The surface covered by this nanobody was a helical face of a MalT-like TPR region domain-containing protein from unclassified Euryarchaeota, where leucines and methionines formed a nonpolar patch bordered by lysines and an arginine. All structures and binding changes described here were computed predictions, not experimental observations.

Target: MAYGLIGVSGDYAEKGMLREALDSAEKGLSLAEQLDEKLLISLSHNNMGVIMGKKSLWEKADECFNTSIRIASEIGGIERLANAHVDYAKMLKEKGDLREAKTQYRNALKGYMKIGNKMKIKEIMYDLAGIERKV

Starting nanobody: QVQLVETGGGLVQPGGSLKLSCAASGSNFRLYFMGWYRQAPGKQRELVATMESDDFTVSEDSVKGRFTISRDNAKNTVYLQMNSLKPEDTAVYYCNALVRSGIPLDYWGQGTQVTVSS

This is the structural model for those sequences.
């Protein structure tokens, strides 16, 4: 199942097993494309962006996140889109691009307000405040 | 400690206007993320509008174009201008300040009642 492969990819990435993570993400993407499952395609690109960010491959990470965001936006997947904005913001914060990280968090905030996800709203507000006080 | 005091609530007819005020204690008000929340009877507290320390604002879709959040840093005060009020806007409105002092801390006012009824 494509969803399971995408989930395993995230677990590998957290453990620092980046080759295994990328392998699972690519297999998950291939299966999601065969099934024409746009939400899973978006999620696969998101997870590849996370992997590329952990490897400090910033340009490739940008490409992956922007692809994920574009697909989620095109299909009106508000929650998928907001999740992608959060993960992109976290990568941009790690990269040190704090101005763009704030932009991505603000886009996520708007999405979570639309769906009423109170826990995510609070998390994003804390993350934004953390950026403001970093210096 | 940040102390927040809301004023400006009341009873108003549909289509009317109210302006809520929230006076905040402390010398670092300009750095606070300020927000307005509301809690209708039997519902959970929900975010209405927020203003970051750099004055960027976000509002809930149902109040967009009708409610405007603003602040006056010289007076340590945040406002919520509420126009074209509807019965659905009836709630207790709470002022919130998000302050970072090592870790993010929320401070809440006691709330002010807004009732929209014919």
């Amino acid at each position: 199942m494509a969803y399971g492969l995408i989930g395993v990819s995230g677990d590998y990435a957290e453990k620092g097993m980046l080759r295994e993570a990328l392998d699972s993400a690519e297999k998950g993407l291939s299966l999601a494309e065969q099934l024409d499952e746009k939400l899973l395609i978006s999620l696969s690109h998101n997870n590849m962006g996370v992997i590329m960010g952990k490897k400090s491959l910033w340009e490739k990470a940008d490409e992956c996140f922007n692809t994920s965001i574009r697909i989620a936006s095109e299909i009106g997947g508000i929650e998928r889109l907001a999740n992608a904005h959060v993960d992109y913001a976290k990568m941009l914060k790690e990269k040190g691009d704090l101005r763009e990280a704030k932009t991505q968090y603000r886009n996520a905030l708007k999405g979570y307000m639309k769906i009423g996800n109170k826990m995510k709203i609070k998390e994003i507000m804390y993350d934004l405040a953390g950026i403001e006080r970093k210096v | 400690q940040v102390q927040l005091v809301e004023t400006g609530g009341g009873l108003v007819q549909p289509g009317g206007s109210l302006k809520l005020s929230c006076a905040a204690s402390g010398s670092n008000f300009r750095l606070y993320f300020m927000g307005w929340y509301r809690q209708a009877p039997g519902k959970q507290r929900e975010l209405v509008a927020t203003m970051e320390s750099d004055d960027f604002t976000v509002s809930e879709d149902s109040v967009k174009g009708r409610f405007t959040i603003s602040r006056d840093n010289a007076k340590n005060t945040v406002y919520l201008q509420m126009n074209s009020l509807k019965p659905e806007d009836t709630a207790v409105y709470y002022c919130n300040a998000l302050v970072r002092s090592g870790i993010p801390l929320d401070y809440w006012g006691q709330g002010t009642q807004v009732t929209v009824s014919s």

Numbering is sequential along each chain and follows no antibody scheme. Each step modified the current lead, initially the starting nanobody.

Step 1 introduced S53->K/S59->W in CDR2, where the serines only grazed target E132 and M113, respectively. The predicted interface was far worse than the current lead's, and the pair was dropped. No reliable pose emerged. Either larger side chain may have crowded the interface, but their effects could not be separated.

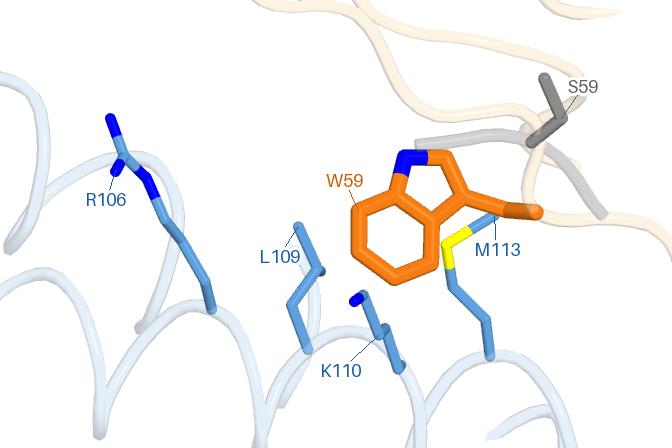
S59->W laid onto the earlier pose near target R106, L109, K110 and M113, with the old side chain gray, the new one orange and target residues blue. Dashes in these pictures mark polar contacts in a single prediction; the discussion ignores those that don't recur across predictions.

Step 2 combined V58->S/L98->N. In CDR2, V58 lay against target L109 and M113, while L98 in CDR3 rested on target M125 and Y126. According to the prediction, the pair made the binder far worse at holding the target, and it was discarded. The variant could not be placed with confidence. Both mutations put small polar groups where hydrocarbon had met a largely nonpolar surface, probably sacrificing favorable burial.

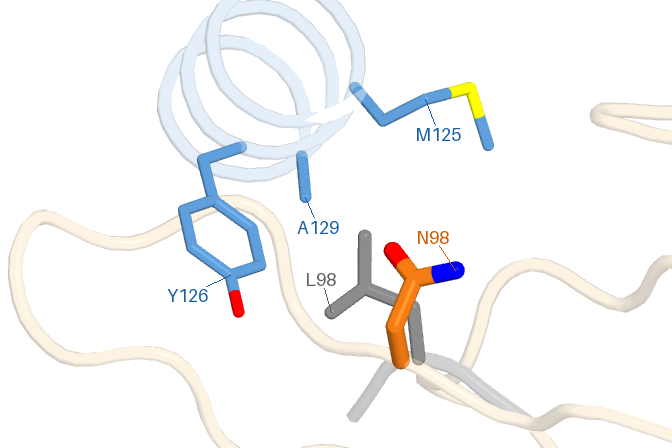
L98->N laid onto the earlier pose, beside target M125, Y126 and A129.

Step 3, E52->F, replaced a CDR2 glutamate that formed a salt bridge with target R106. The variant showed greatly reduced predicted binding and was set aside. It had no dependable pose, suggesting that an aromatic ring could not make up for the lost charge pair, even with nonpolar target residues nearby.

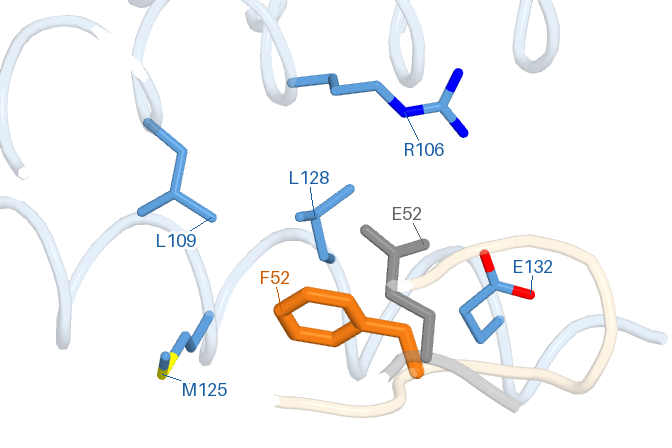
E52->F among target R106, L109, M125, L128 and E132.

Step 4 made D54->E in CDR2. The aspartate bridged to target K102 and R106, while sitting close to the like charge of target E132. The modelled interface came out worse, so D54 stayed. The glutamate made no lasting target contact, although binder F56 picked up target L109. Since the charge was preserved, the extra methylene probably carried the carboxylate out of register with its two partners.

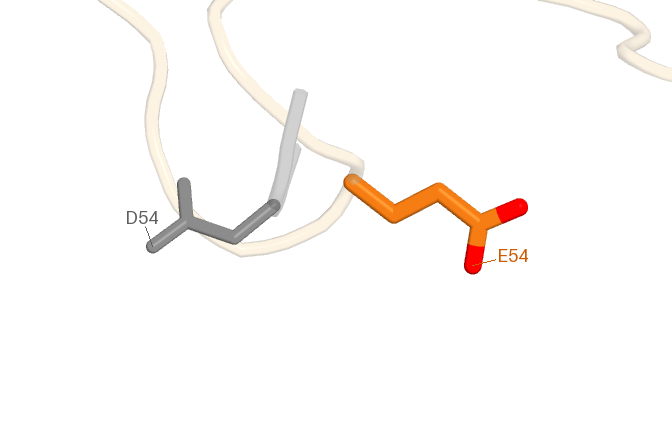
D54->E, with the old binder laid onto the new pose and no target residue close enough to draw.

Step 5 tried D106->R in CDR3, where the aspartate hydrogen-bonded to target Y126. The binder was predicted to hold the target far less well, and the current lead stood. No trustworthy pose was found. Arginine cannot accept a hydrogen bond as a carboxylate does, and its positive charge may also have been repelled by nearby target K122.

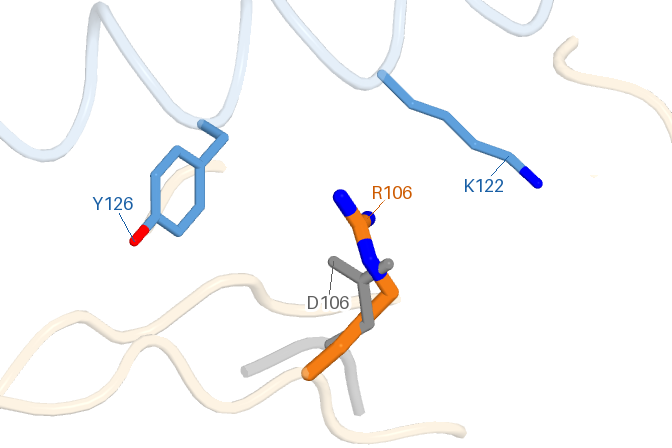
D106->R beside target K122 and Y126.

Step 6 was F33->Y, at a CDR1 ring that contacted target L128 and A129. The variant showed reduced binding in the prediction and was not kept. Its placement was uncertain, but a plausible cost was taking the added hydroxyl out of water without giving it a hydrogen-bond partner.

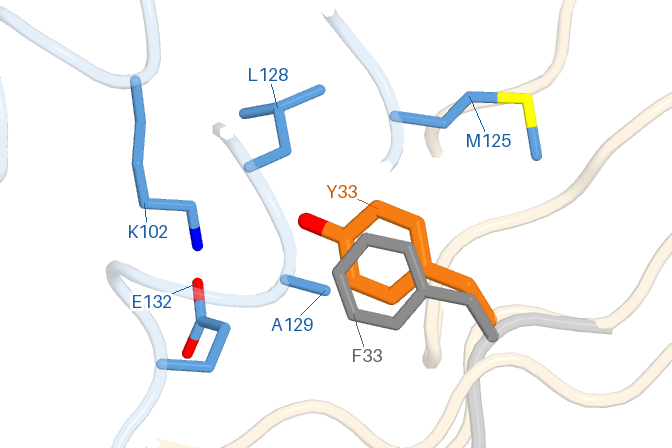
F33->Y near target K102, M125, L128, A129 and E132.

Step 7 introduced V58->Y at the CDR2 valine lying on target L109 and M113. The computed interface was poorer than the current lead's, so valine remained. The tyrosine kept both contacts and also reached target R106 and K110. The contacts alone did not explain the loss; perhaps the ring fitted awkwardly where a compact branched side chain had sat easily.

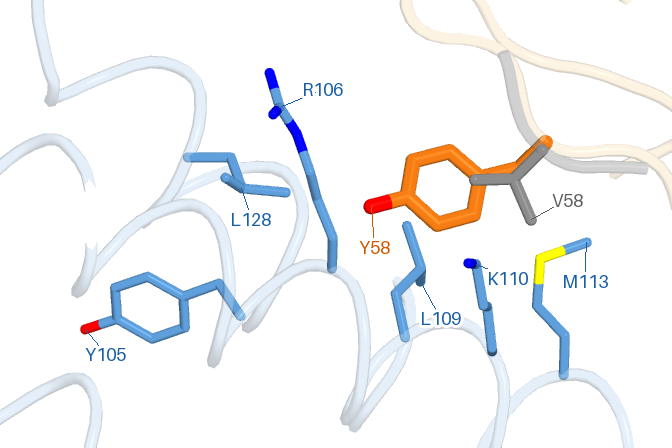
V58->Y with target R106, L109, K110 and M113 among the surrounding residues.

Step 8 paired P104->L/L105->S in CDR3. The proline touched target Y126, whereas L105 had no persistent partner on the target. According to the prediction, the pair made the binder better at holding the target, and this became the current lead. L104 contacted target A129 as well as Y126. Binder N28, L47 and R100 gained contacts with target V135, I121 and K134, respectively, while binder V58 lost target M113. Wider packing or a resettled loop could have helped, but neither mutation could be credited alone.

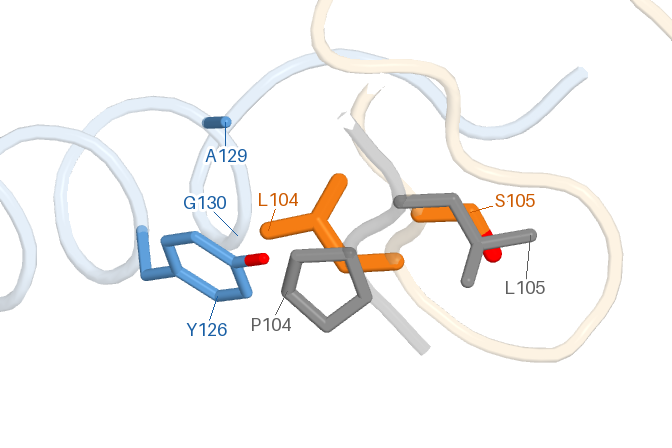
P104->L/L105->S beside target Y126, A129 and G130.

Step 9 made L31->I in CDR1, where the leucine lay against target R133 and V135. The variant showed improved predicted binding and was carried forward as the current lead. The isoleucine itself had no steady contact, but its neighbors changed partners: binder Y32 gained target A129 and E132, and binder F33 exchanged target A129 for L109. Binder N28 and Q44 lost their packing against target V135 and K118, respectively. The benefit therefore looked indirect, perhaps because branching nearer the backbone reseated the two CDR1 rings.

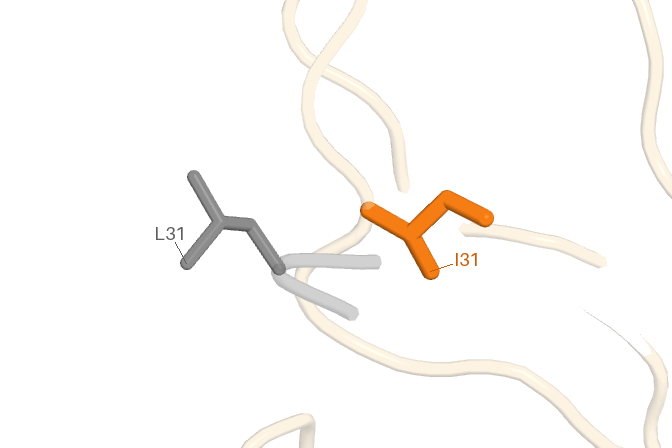
L31->I, with the old binder laid onto the new pose and no target residue within drawing range.

Step 10 tried V58->T/L98->Y. By now binder V58 touched target L109, K110 and M113, and binder L98 still covered target M125 and Y126. The predicted interface was much worse, and both mutations were dropped. No convincing pose remained. Threonine put a hydroxyl in place of a methyl and tyrosine demanded more room than leucine, so either could have disturbed the nonpolar fit.

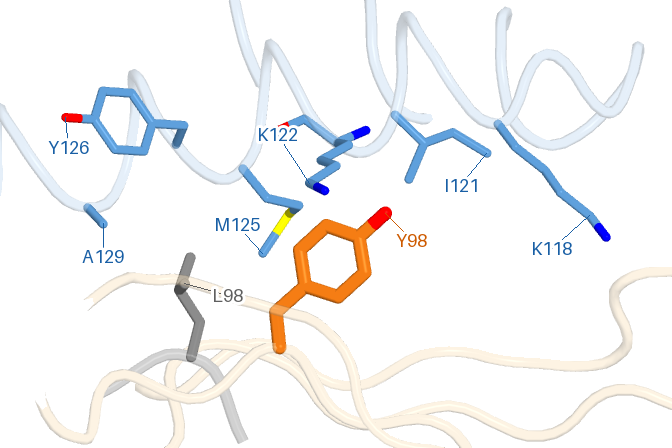
L98->Y near target K118, I121, K122, M125, Y126 and A129.

Step 11, F33->W, enlarged the CDR1 ring seated on target L109, M125 and L128. The prediction left the binder about as good at holding the target as before, and F33 was retained. Tryptophan preserved those contacts and hydrogen-bonded to the backbone of target M125, while binder N96 gained a hydrogen bond to target K122. The site apparently had room, but the new bonds may only have repaid the cost of displacing water.

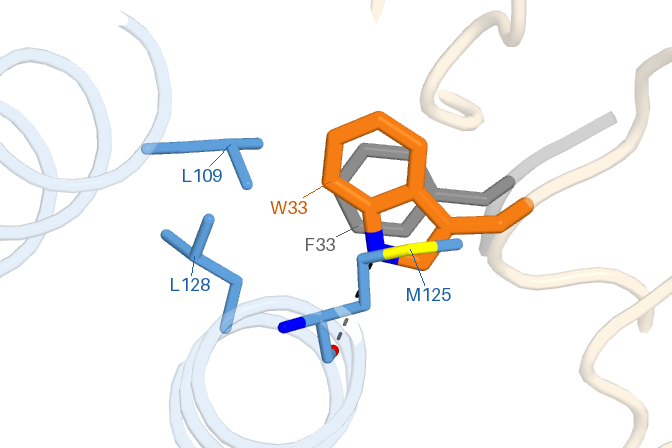
F33->W against target L109, M125 and L128.

Step 12 combined D55->G/I103->R, in CDR2 and CDR3, at positions with no regular target contact. The variant showed essentially unchanged predicted binding and was not adopted. Neither new residue engaged the target, which probably explained why such different chemistry was tolerated.

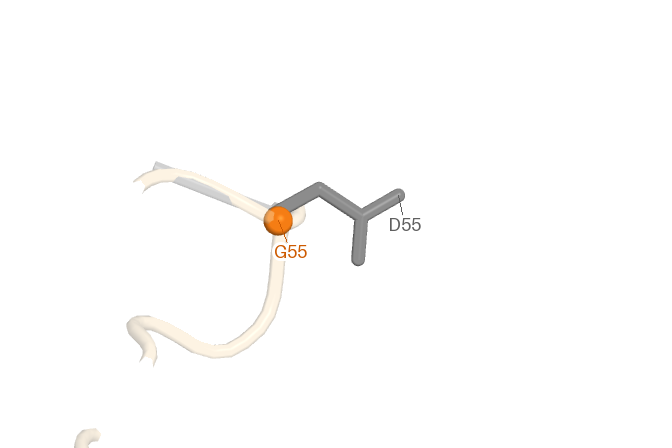
D55->G, with no target residue near enough to be shown.

Step 13 introduced E52->I/L104->D. Binder E52 paired with target R106, and binder L104 rested on target Y126 and A129. The modelled interface was far worse than that of the current lead, which stayed. The pose shifted, with I52 against target M125 and L128, and D104 touching target Y126 and forming a salt bridge to target R133. Binder F33 traded target L109 for A129, and binder D54 lost its bridges to target K102 and R106. The new charge pair apparently could not replace the CDR2 network, though either mutation may have driven the shift.

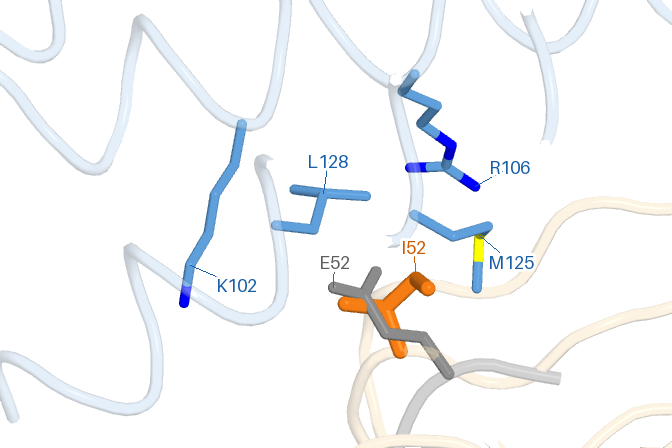
E52->I among target K102, R106, M125 and L128.

Step 14 revisited F33->Y, with the CDR1 ring now on target L109, M125 and L128. The binder's predicted hold on the target weakened, and phenylalanine stayed. Tyrosine kept target M125 and L128 but lost L109. Since the larger tryptophan had been tolerated, the hydroxyl seemed a likelier cause than size in both tyrosine variants.

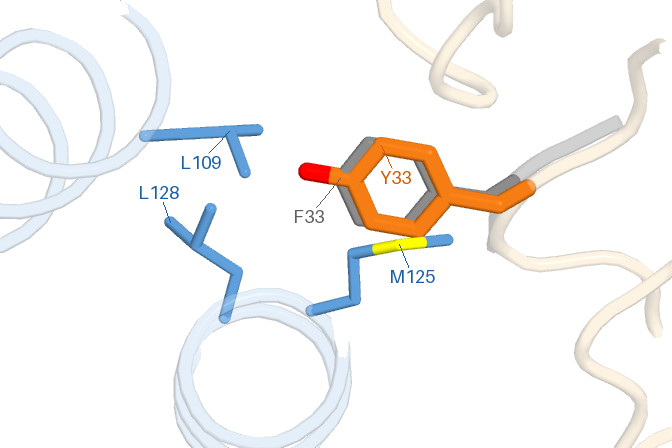
F33->Y beside target L109, M125 and L128.

Step 15 paired E52->D/R100->F. In CDR2, E52 bridged to target R106, while R100 in CDR3 no longer had a stable target contact. The variant showed sharply reduced computed binding and was discarded. Its pose could not be established. A shorter acid might have failed to reach the arginine, consistent with the other losses involving position 52, but a contribution from F100 could not be excluded.

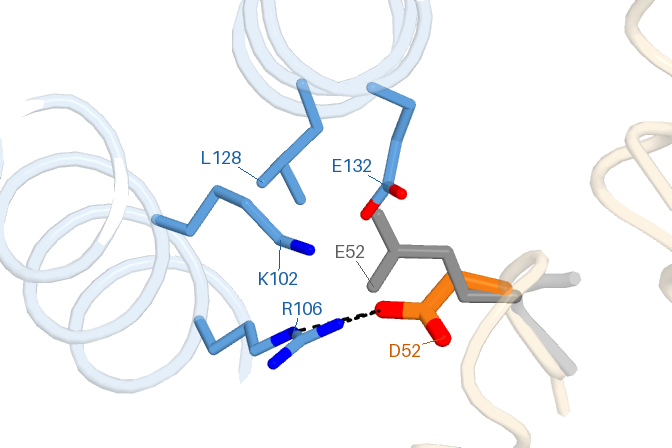
E52->D near target K102, R106, L128 and E132.

Step 16, L104->P, restored the original CDR3 proline where leucine contacted target Y126 and A129. The predicted interface was about equal to the current lead's, and L104 remained. Proline reached both residues too, and binder D106 added packing against target Y126. Leucine thus seemed dispensable in this background, which cautioned against attributing the gain in step 8 to its side chain.

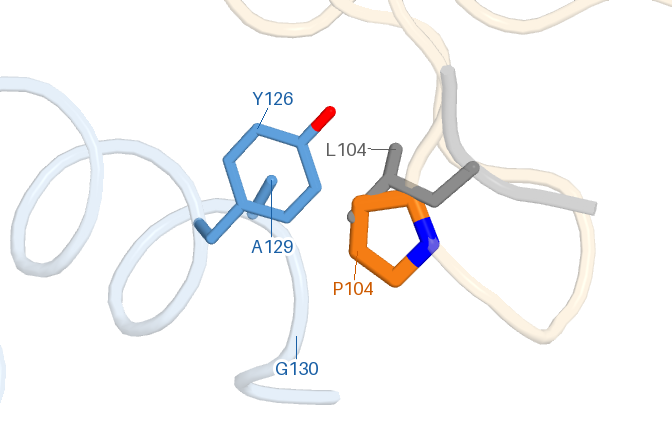
L104->P beside target Y126, A129 and G130.

Step 17 made Y32->F in CDR1, where the tyrosine lay on target A129 and E132. According to the prediction, the binder was not appreciably better or worse at holding the target, so Y32 stayed. Phenylalanine made the same contacts, suggesting that the hydroxyl added little.

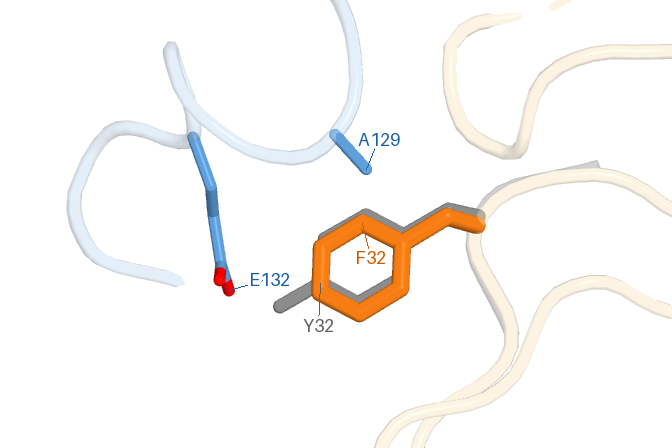
Y32->F against target A129 and E132.

The best design overall was the one from step 9, carrying L31->I/P104->L/L105->S. It was predicted to bind far better than the starting nanobody, with a confidently modelled interface.

Final nanobody: QVQLVETGGGLVQPGGSLKLSCAASGSNFRIYFMGWYRQAPGKQRELVATMESDDFTVSEDSVKGRFTISRDNAKNTVYLQMNSLKPEDTAVYYCNALVRSGILSDYWGQGTQVTVSS

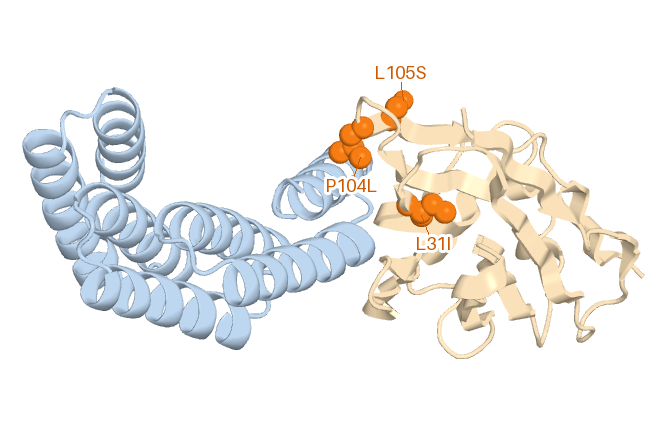
The whole final complex, with the target pale blue, the binder pale orange and the side chains changed by L31->I/P104->L/L105->S as orange spheres.

Against this target, the predictions favored precisely placed acids around a closely fitted nonpolar center. Glutamate at binder 52 and aspartate at 54 met target R106, with D54 also reaching target K102, while binder D106 engaged target K122 and Y126. In the center they favored phenylalanine or tryptophan at binder 33 over target L109, M125 and L128, valine at 58 over target L109 and M113, and probably leucine at 98 over target M125 and Y126, though that position was never changed alone. Binder F56 and L47 added packing, and framework Y37 and Q44 hydrogen-bonded to target K122 and K118, respectively, all untested by mutation.

At the binder's edges, the predictions preferred isoleucine to leucine at 31, and accepted tyrosine or phenylalanine at 32 and, alongside S105, leucine or proline at 104. They disfavored removing, resizing or reversing the interface acids, tyrosine at 33 or 58, and paired polar substitutions at 58 and 98. Extra contacts alone were no guide to better predicted binding.